The starting design is a nanobody directed against a nuclease from an unclassified Caudoviricetes virus.

Target sequence: MKTPVPPPPGLKTFPAPKKRRGTPEADFQRALVRDLRSILLPPFVLHHSANEVRRGGREGRIAQGIAEGMGVHPGFADLVLLSAKQTVFFELKSATGTLSEDQIAFRDFVRGQGHGWALVRTLDDALAALKAFGIPTRIKRT

Starting nanobody: QVQLVESGGGLVQVGGSLRLSCVVSGSDIIDAILGWYRQAPGKRREMVADIYGGGSTDYAGSVKGRFTISRDNAKKTSYLQMNNVKPEDTGVYYCRLVKGKSYWGQGTQVTVSS

Computed backbone of the complex, before any changes:
Amino acid sequence: MKTPVPPPPGLKTFPAPKKRRGTPEADFQRALVRDLRSILLPPFVLHHSANEVRRGGREGRIAQGIAEGMGVHPGFADLVLLSAKQTVFFELKSATGTLSEDQIAFRDFVRGQGHGWALVRTLDDALAALKAFGIPTRIKRT
Amino acid sequence: QVQLVESGGGLVQVGGSLRLSCVVSGSDIIDAILGWYRQAPGKRREMVADIYGGGSTDYAGSVKGRFTISRDNAKKTSYLQMNNVKPEDTGVYYCRLVKGKSYWGQGTQVTVSS
Repeated sequence: MKTPVPPPPGLKTFPAPKKRRGTPEADFQRALVRDLRSILLPPFVLHHSANEVRRGGREGRIAQGIAEGMGVHPGFADLVLLSAKQTVFFELKSATGTLSEDQIAFRDFVRGQGHGWALVRTLDDALAALKAFGIPTRIKRT
Repeated sequence: QVQLVESGGGLVQVGGSLRLSCVVSGSDIIDAILGWYRQAPGKRREMVADIYGGGSTDYAGSVKGRFTISRDNAKKTSYLQMNNVKPEDTGVYYCRLVKGKSYWGQGTQVTVSS
């Protein structure tokens, strides 16, 4: 007689309410976008991919299905930088945040296509990535 | 001229450990992205690990929890610690530096035997 496989310990649950303004992640993203726009040299476009979907129960699954039907790609990066040099995707995470399987798949895909992709936990991470990809900035080297 | 030289490859038994090194000459590595890629015979080259200038790391799913990338900016060196190796880890391992453009090493062979 086979026993049921128990669910993984520590299975992540998202808060049932939609992401609200003023969360630490949203505050970091807002500050990062402001700082990057002040630092980047034109021409560039820095875009927030508004691909957040409300989570929770049947309503969350319906909303996700609608978003995907409209062309939202699961795991798409939080920010896209378009520049003359190249396209760079930024995935924003807290100090302890980890990539989802969808985010890993997206990372591997865009790197395979020759685009930049970087994990960003701090402004310094973003600045280092901009330098590594050769993106012009107002920040002088020391 | 920027050059990347890998070392530390060789034969390793299944379940064993091996440490790869990549020394960069001709440039500092501050702010650069350092990576390790691998290619098995008949397969496409695949990403194994990246380490960003700020210290964040990123791994292929197949090596996560077993491999660790690290860097020493003062020594201009990237390391790949390979633990609990499996036969599918066999291949040529290439060091990558992203600084303006990509630079590649010549590769070091890793062979996992039972």

All structures and binding changes described here come from computation, and none has been checked by experiment. Residues are numbered sequentially along each chain, not by an antibody scheme.

The nanobody sits on a largely helical surface. In CDR2, Asp50 and Asp58 form salt bridges with target Arg111 and Arg107, respectively, while Tyr52 hydrogen-bonds to Arg111 and lies against target Ala118 and Leu119. Framework Met47 also meets Arg107. In CDR1, Asp31 pairs with target Lys131. Binder Ile33 and Val98 cover target Ala132 and Phe133, and Gly100 of CDR3 shares a backbone hydrogen bond with Ala132.

## Candidate 1: positions 50 and 53

Asp50→Ser with Gly53→Asp underperforms in silico against the parent, meaning the best design so far. Serine gives up the charge that pairs with target Arg111, and aspartate adds one near target Ala128. Either could be responsible, and the candidate cannot be placed reliably on the target.

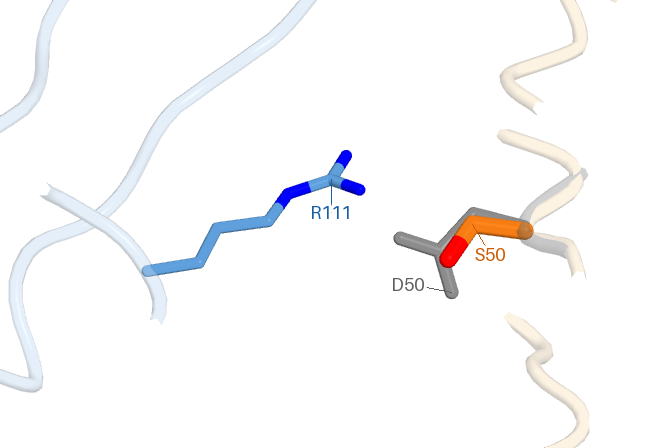
Asp50→Ser overlaid on the parent's pose near target Arg111, with the old side chain gray, the new one orange and target residues blue. Each close-up shows one of several predicted models, with close polar atoms joined by dashes; the discussion ignores those that don't recur across predictions.

## Candidate 2: position 52

Tyr52→Leu is predicted to impair binding. The new arrangement is uncertain, but leucine lacks both the hydroxyl to bond with target Arg111 and the flat ring to rest against Ala118 and Leu119.

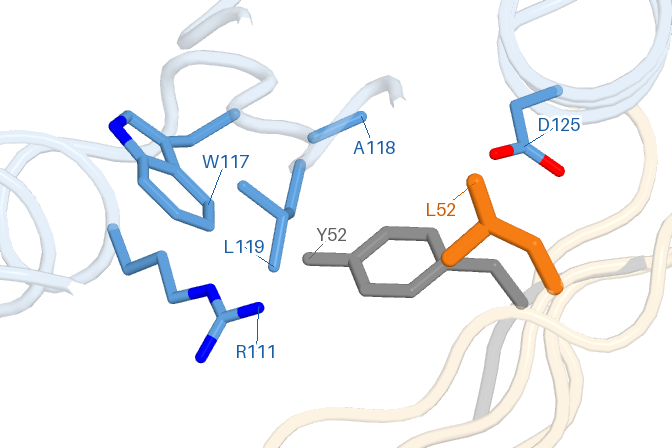
Tyr52→Leu with target Arg111, Ala118 and Leu119.

## Candidate 3: position 56

Ser56→Asp is computed to be unfavorable. The serine grazes target Arg121 and Asp125. No dependable pose emerges, though repulsion from Asp125 may outweigh any attraction to Arg121.

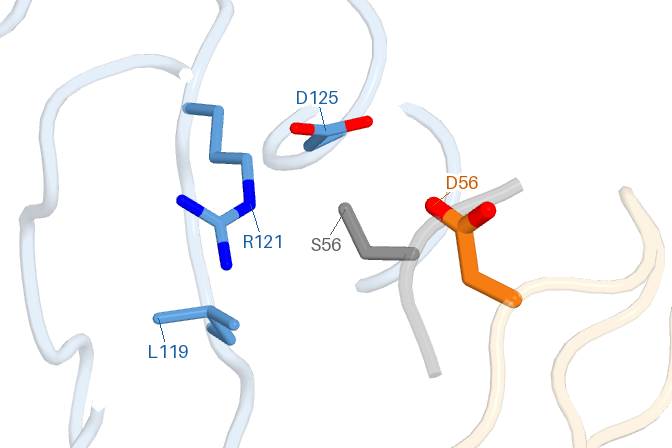
Ser56→Asp with target Leu119, Arg121 and Asp125.

## Candidate 4: positions 50 and 59

Together, Asp50→Glu and Tyr59→Phe are predicted to improve binding, and this candidate becomes the parent. Glutamate keeps the salt bridge to target Arg111, and its extra methylene may let it reach more comfortably. Tyr59 only brushes target Arg107, and phenylalanine makes no lasting contact. This comparison alone cannot divide the credit.

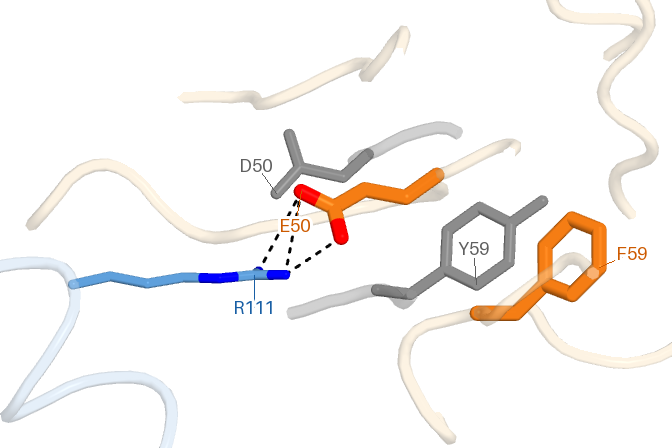
Asp50→Glu and Tyr59→Phe with target Arg111.

## Candidate 5: position 32

Ala32→Gly underperforms in silico. The alanine's faint contact with target Ala132 explains little, and the candidate's placement is unresolved. Glycine may make CDR1 too flexible.

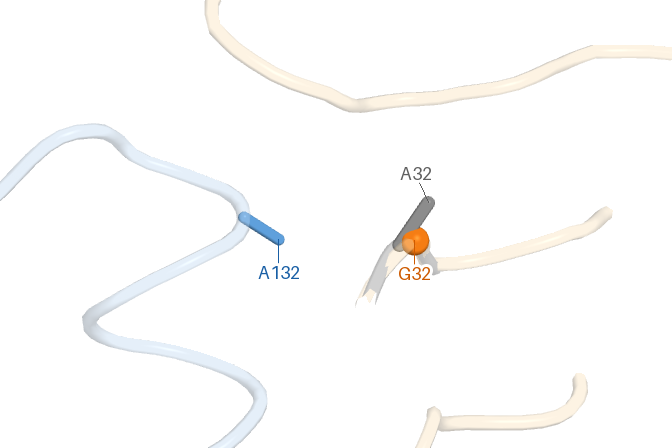
Ala32→Gly with target Ala132.

## Candidate 6: positions 52, 56 and 100

The combination of Tyr52→Leu, Ser56→Arg and Gly100→Gln is computed to be strongly unfavorable. It removes the aromatic ring, replaces a serine that now hydrogen-bonds to target Asp125, and adds a side chain where the backbone meets target Ala132. With three changes and no trustworthy pose, the cause remains open.

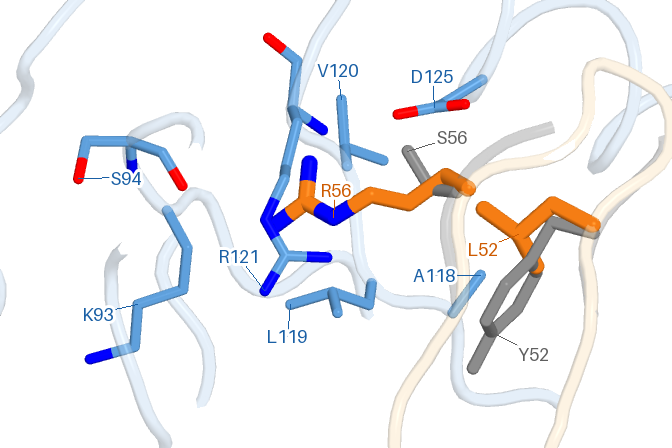
Tyr52→Leu and Ser56→Arg overlaid on the parent's pose, with target Ala118, Leu119, Arg121 and Asp125.

## Candidate 7: position 52

Made alone in the current parent, Tyr52→Leu is predicted to impair binding severely, again without a settled pose. Losing the tyrosine's packing and hydrogen bond could therefore account for the previous result, whatever the other two substitutions do.

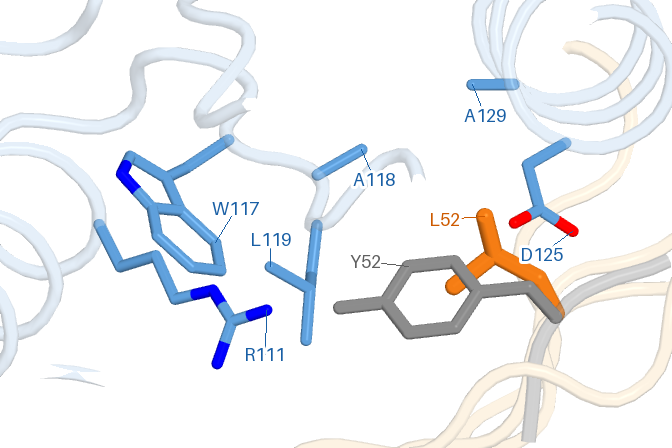
Tyr52→Leu with target Arg111, Ala118, Leu119 and Ala129.

## Candidate 8: positions 54, 56 and 100

With Gly54→Asn, Ser56→Arg and Gly100→Gln, the candidate outperforms the parent in silico, and all three are carried forward.

Where Gly54 hardly reaches the target, asparagine hydrogen-bonds to Asp124 and Asp125 and rests on Ala128. Arg56 replaces serine's hydrogen bond to target Asp125 with a salt bridge and also bonds to the backbone of Leu119. Hydrogen-bond donors and a positive charge plausibly suit this acidic patch, despite the nearby target Arg121. Gln100 keeps the backbone bond to target Ala132, and its backbone gains one to Gln86.

Elsewhere, binder Tyr52 gains packing against target Ala128 while losing its Arg111 bond and Leu119 packing, and binder Asp58 loses its salt bridge to Arg107.

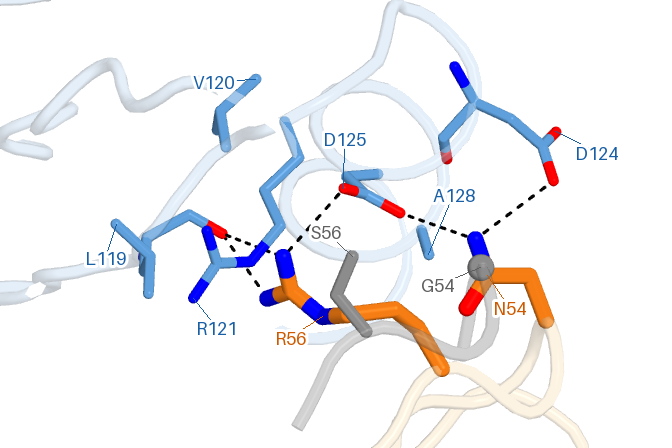
Ser56→Arg and Gly54→Asn with target Leu119, Arg121, Asp124, Asp125 and Ala128.

## Candidate 9: position 100

The reversion Gln100→Gly is computed to be favorable and gives the new parent. The bonds to target Gln86 and Ala132 persist, since they use the binder's backbone. Contacts do not explain the gain, though glycine may accommodate the loop's shape more easily. The preceding improvement thus probably comes from Asn54, Arg56 or both.

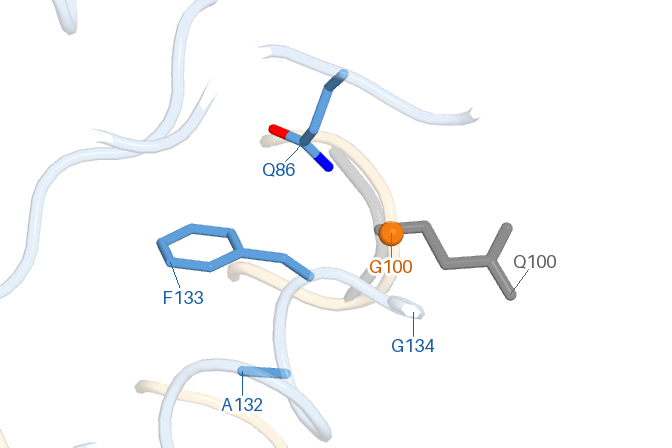
Gln100→Gly with target Gln86, Ala132 and Phe133.

## Candidate 10: position 59

Phe59→Tyr leaves predicted binding essentially unchanged, so the parent keeps phenylalanine. Neither ring holds a steady contact with the target, which points to Glu50 as the likely source of the gain in candidate 4.

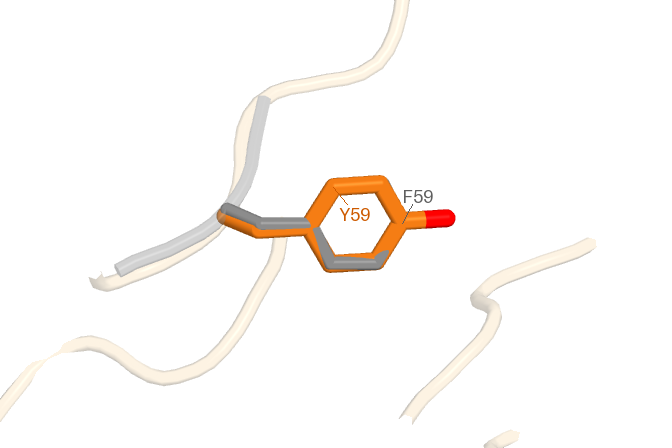
Phe59→Tyr, with no target residue close enough to draw.

## Candidate 11: positions 56 and 58

Pairing Arg56→Tyr with Asp58→Glu is predicted to impair binding greatly, and leaves the pose in doubt. Tyrosine cannot reproduce arginine's salt bridge to target Asp125. Binder Asp58 only skims target Leu119 and Arg121, but lengthening it may also carry a cost.

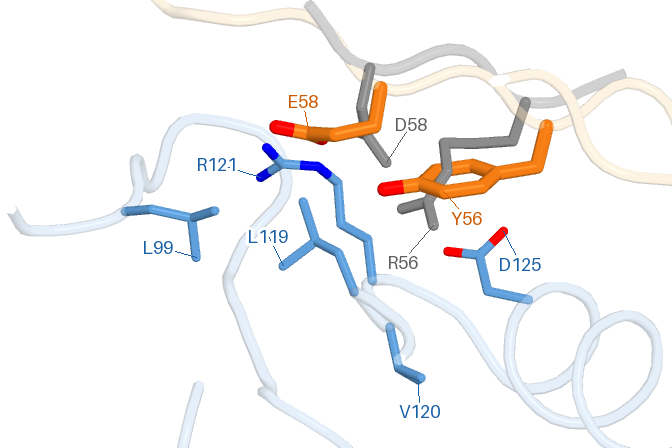
Arg56→Tyr and Asp58→Glu with target Leu119, Arg121 and Asp125.

## Candidate 12: positions 52 and 56

Tyr52→Asn with Arg56→Tyr underperforms by a wide margin in silico. In the parent, Tyr52 lies across target Ala118, Ala128 and Ala129 and bonds to the Leu119 backbone. The smaller asparagine retains only the Ala128 contact. Tyr56 loses arginine's hold on target Leu119 and Asp125 and scarcely meets the surface. The unchanged binder Asn54 also loses its hydrogen bonds and packing, suggesting that these CDR2 residues position one another.

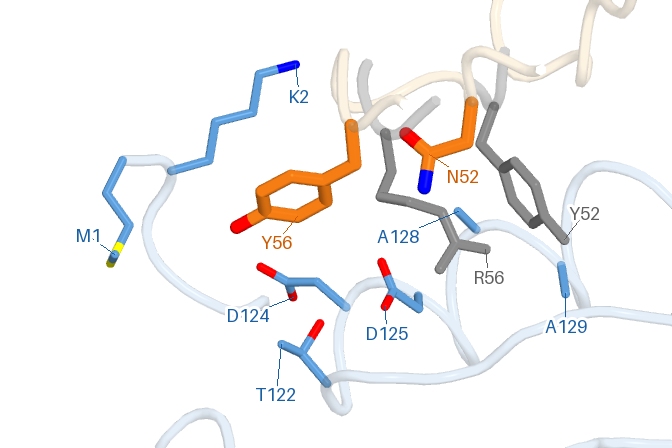
Arg56→Tyr and Tyr52→Asn with target Thr122, Asp124, Asp125 and Ala128.

## Candidate 13: positions 54, 56 and 96

Asn54→Asp, Arg56→Asn and Arg96→Lys are together computed to be highly unfavorable. No reliable pose is available, but adding a negative charge beside target Asp124 and Asp125 while removing a positive one probably creates repulsion. Lysine may also fail to preserve the packing of binder Arg96 against target Arg111.

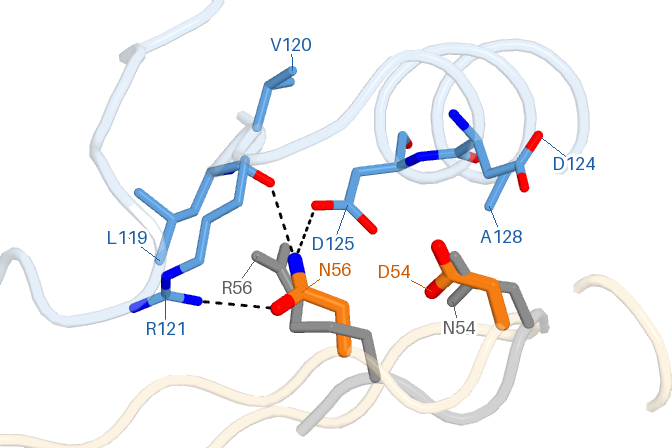
Arg56→Asn and Asn54→Asp with target Leu119, Asp124 and Asp125.

## Candidate 14: positions 50, 56 and 98

For Glu50→Asp, Arg56→Asn and Val98→Leu, the prediction is sharply impaired binding. Asp50 still pairs with target Arg111. Asn56 hydrogen-bonds to target Asp125, but the salt bridge and the Leu119 contacts are gone. Leu98 touches target Phe133 but no longer Ala132, and binder Gly100 loses its bond to Gln86. Several modest losses may be adding up.

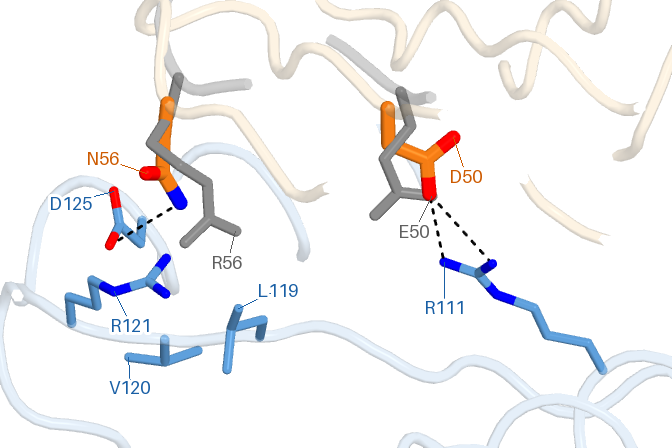
Arg56→Asn and Glu50→Asp with target Arg111, Leu119 and Asp125.

## Candidate 15: positions 50, 98 and 99

The candidate carrying Glu50→Gly, Val98→Ile and Lys99→His underperforms heavily in silico and has no clear placement. Glycine removes the partner of target Arg111, and isoleucine may crowd target Ala132 and Phe133. Binder Lys99 has little contact to lose, although the three effects cannot be separated.

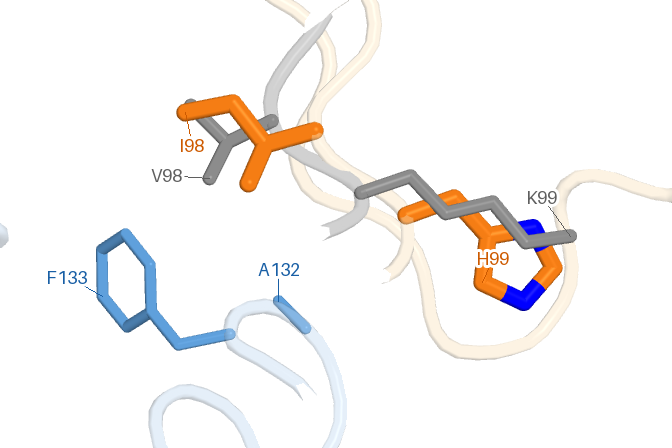
Val98→Ile and Lys99→His with target Ala132 and Phe133.

## Candidate 16: positions 56, 96 and 99

Combining Arg56→Ile, Arg96→Ile and Lys99→Ser is computed to be very unfavorable. The shorter, nonpolar Ile56 merely brushes target Asp125. Ile96 loses contact with target Arg111, so any relief of like-charge repulsion there appears insufficient to compensate. Ser99 remains as peripheral as the lysine, while binder Val98 loses its packing against target Ala132.

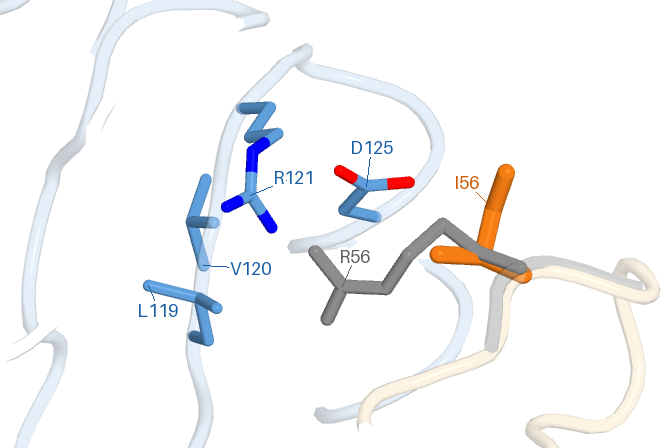
Arg56→Ile with target Leu119, Arg121 and Asp125.

## Candidate 17: position 31

Asp31→Tyr is predicted to impair binding severely. The aspartate rests against target Lys131, where its small size and negative charge seem well suited. A bulky neutral ring may fit poorly, though the candidate's pose is too uncertain to confirm this.

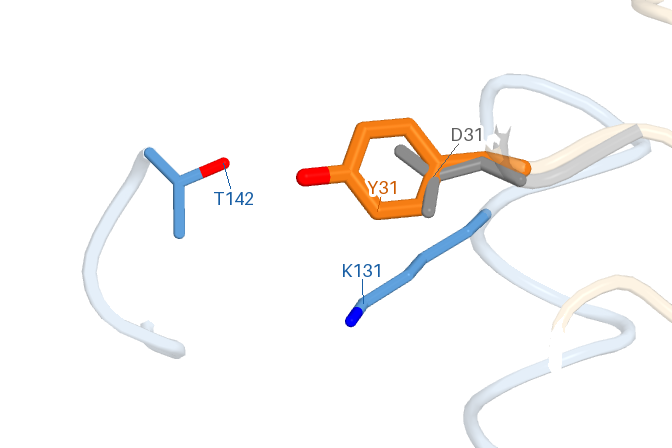
Asp31→Tyr overlaid on the parent's pose, with target Lys131 and Thr142.

## The resulting design

Candidate 9 is the best overall, carrying Asp50→Glu, Gly54→Asn, Ser56→Arg and Tyr59→Phe. It far outperforms the starting design in silico, and its interface is modelled with moderate confidence.

Final nanobody: QVQLVESGGGLVQVGGSLRLSCVVSGSDIIDAILGWYRQAPGKRREMVAEIYGNGRTDFAGSVKGRFTISRDNAKKTSYLQMNNVKPEDTGVYYCRLVKGKSYWGQGTQVTVSS

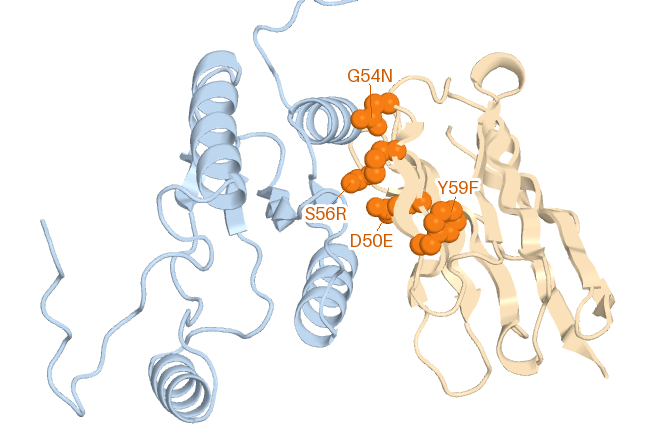
The whole final complex, with the target pale blue, the binder pale orange and side chains that differ from the start as orange spheres.

The predictions favor a binder whose CDR2 matches neighboring patches of this target. Binder position 50 calls for an acid, apparently best as glutamate, facing target Arg111. Position 52 calls for tyrosine, which spans target Ala118, Ala128 and Ala129 and bonds to the Leu119 backbone. Asn54 and Arg56, favored as a pair, supply hydrogen-bond donors and a long positive side chain for target Asp124 and Asp125.

Around this core, the predictions favor keeping binder Asp31 beside target Lys131, alanine at 32, and glycine at 100, where the backbone makes the bonds. Binder Val98 covers target Ala132 and Phe133, and binder Arg96 lies against Arg111, although neither is tested alone. Position 59 accepts phenylalanine or tyrosine.

The changes to avoid, on these predictions, are a smaller nonaromatic residue at 52, an acid at 56, a bulky ring at 31 and glycine at 32. Combinations that remove the charge at 50, replace Arg56 or put an acid at 53 or 54 are also computed to be unfavorable.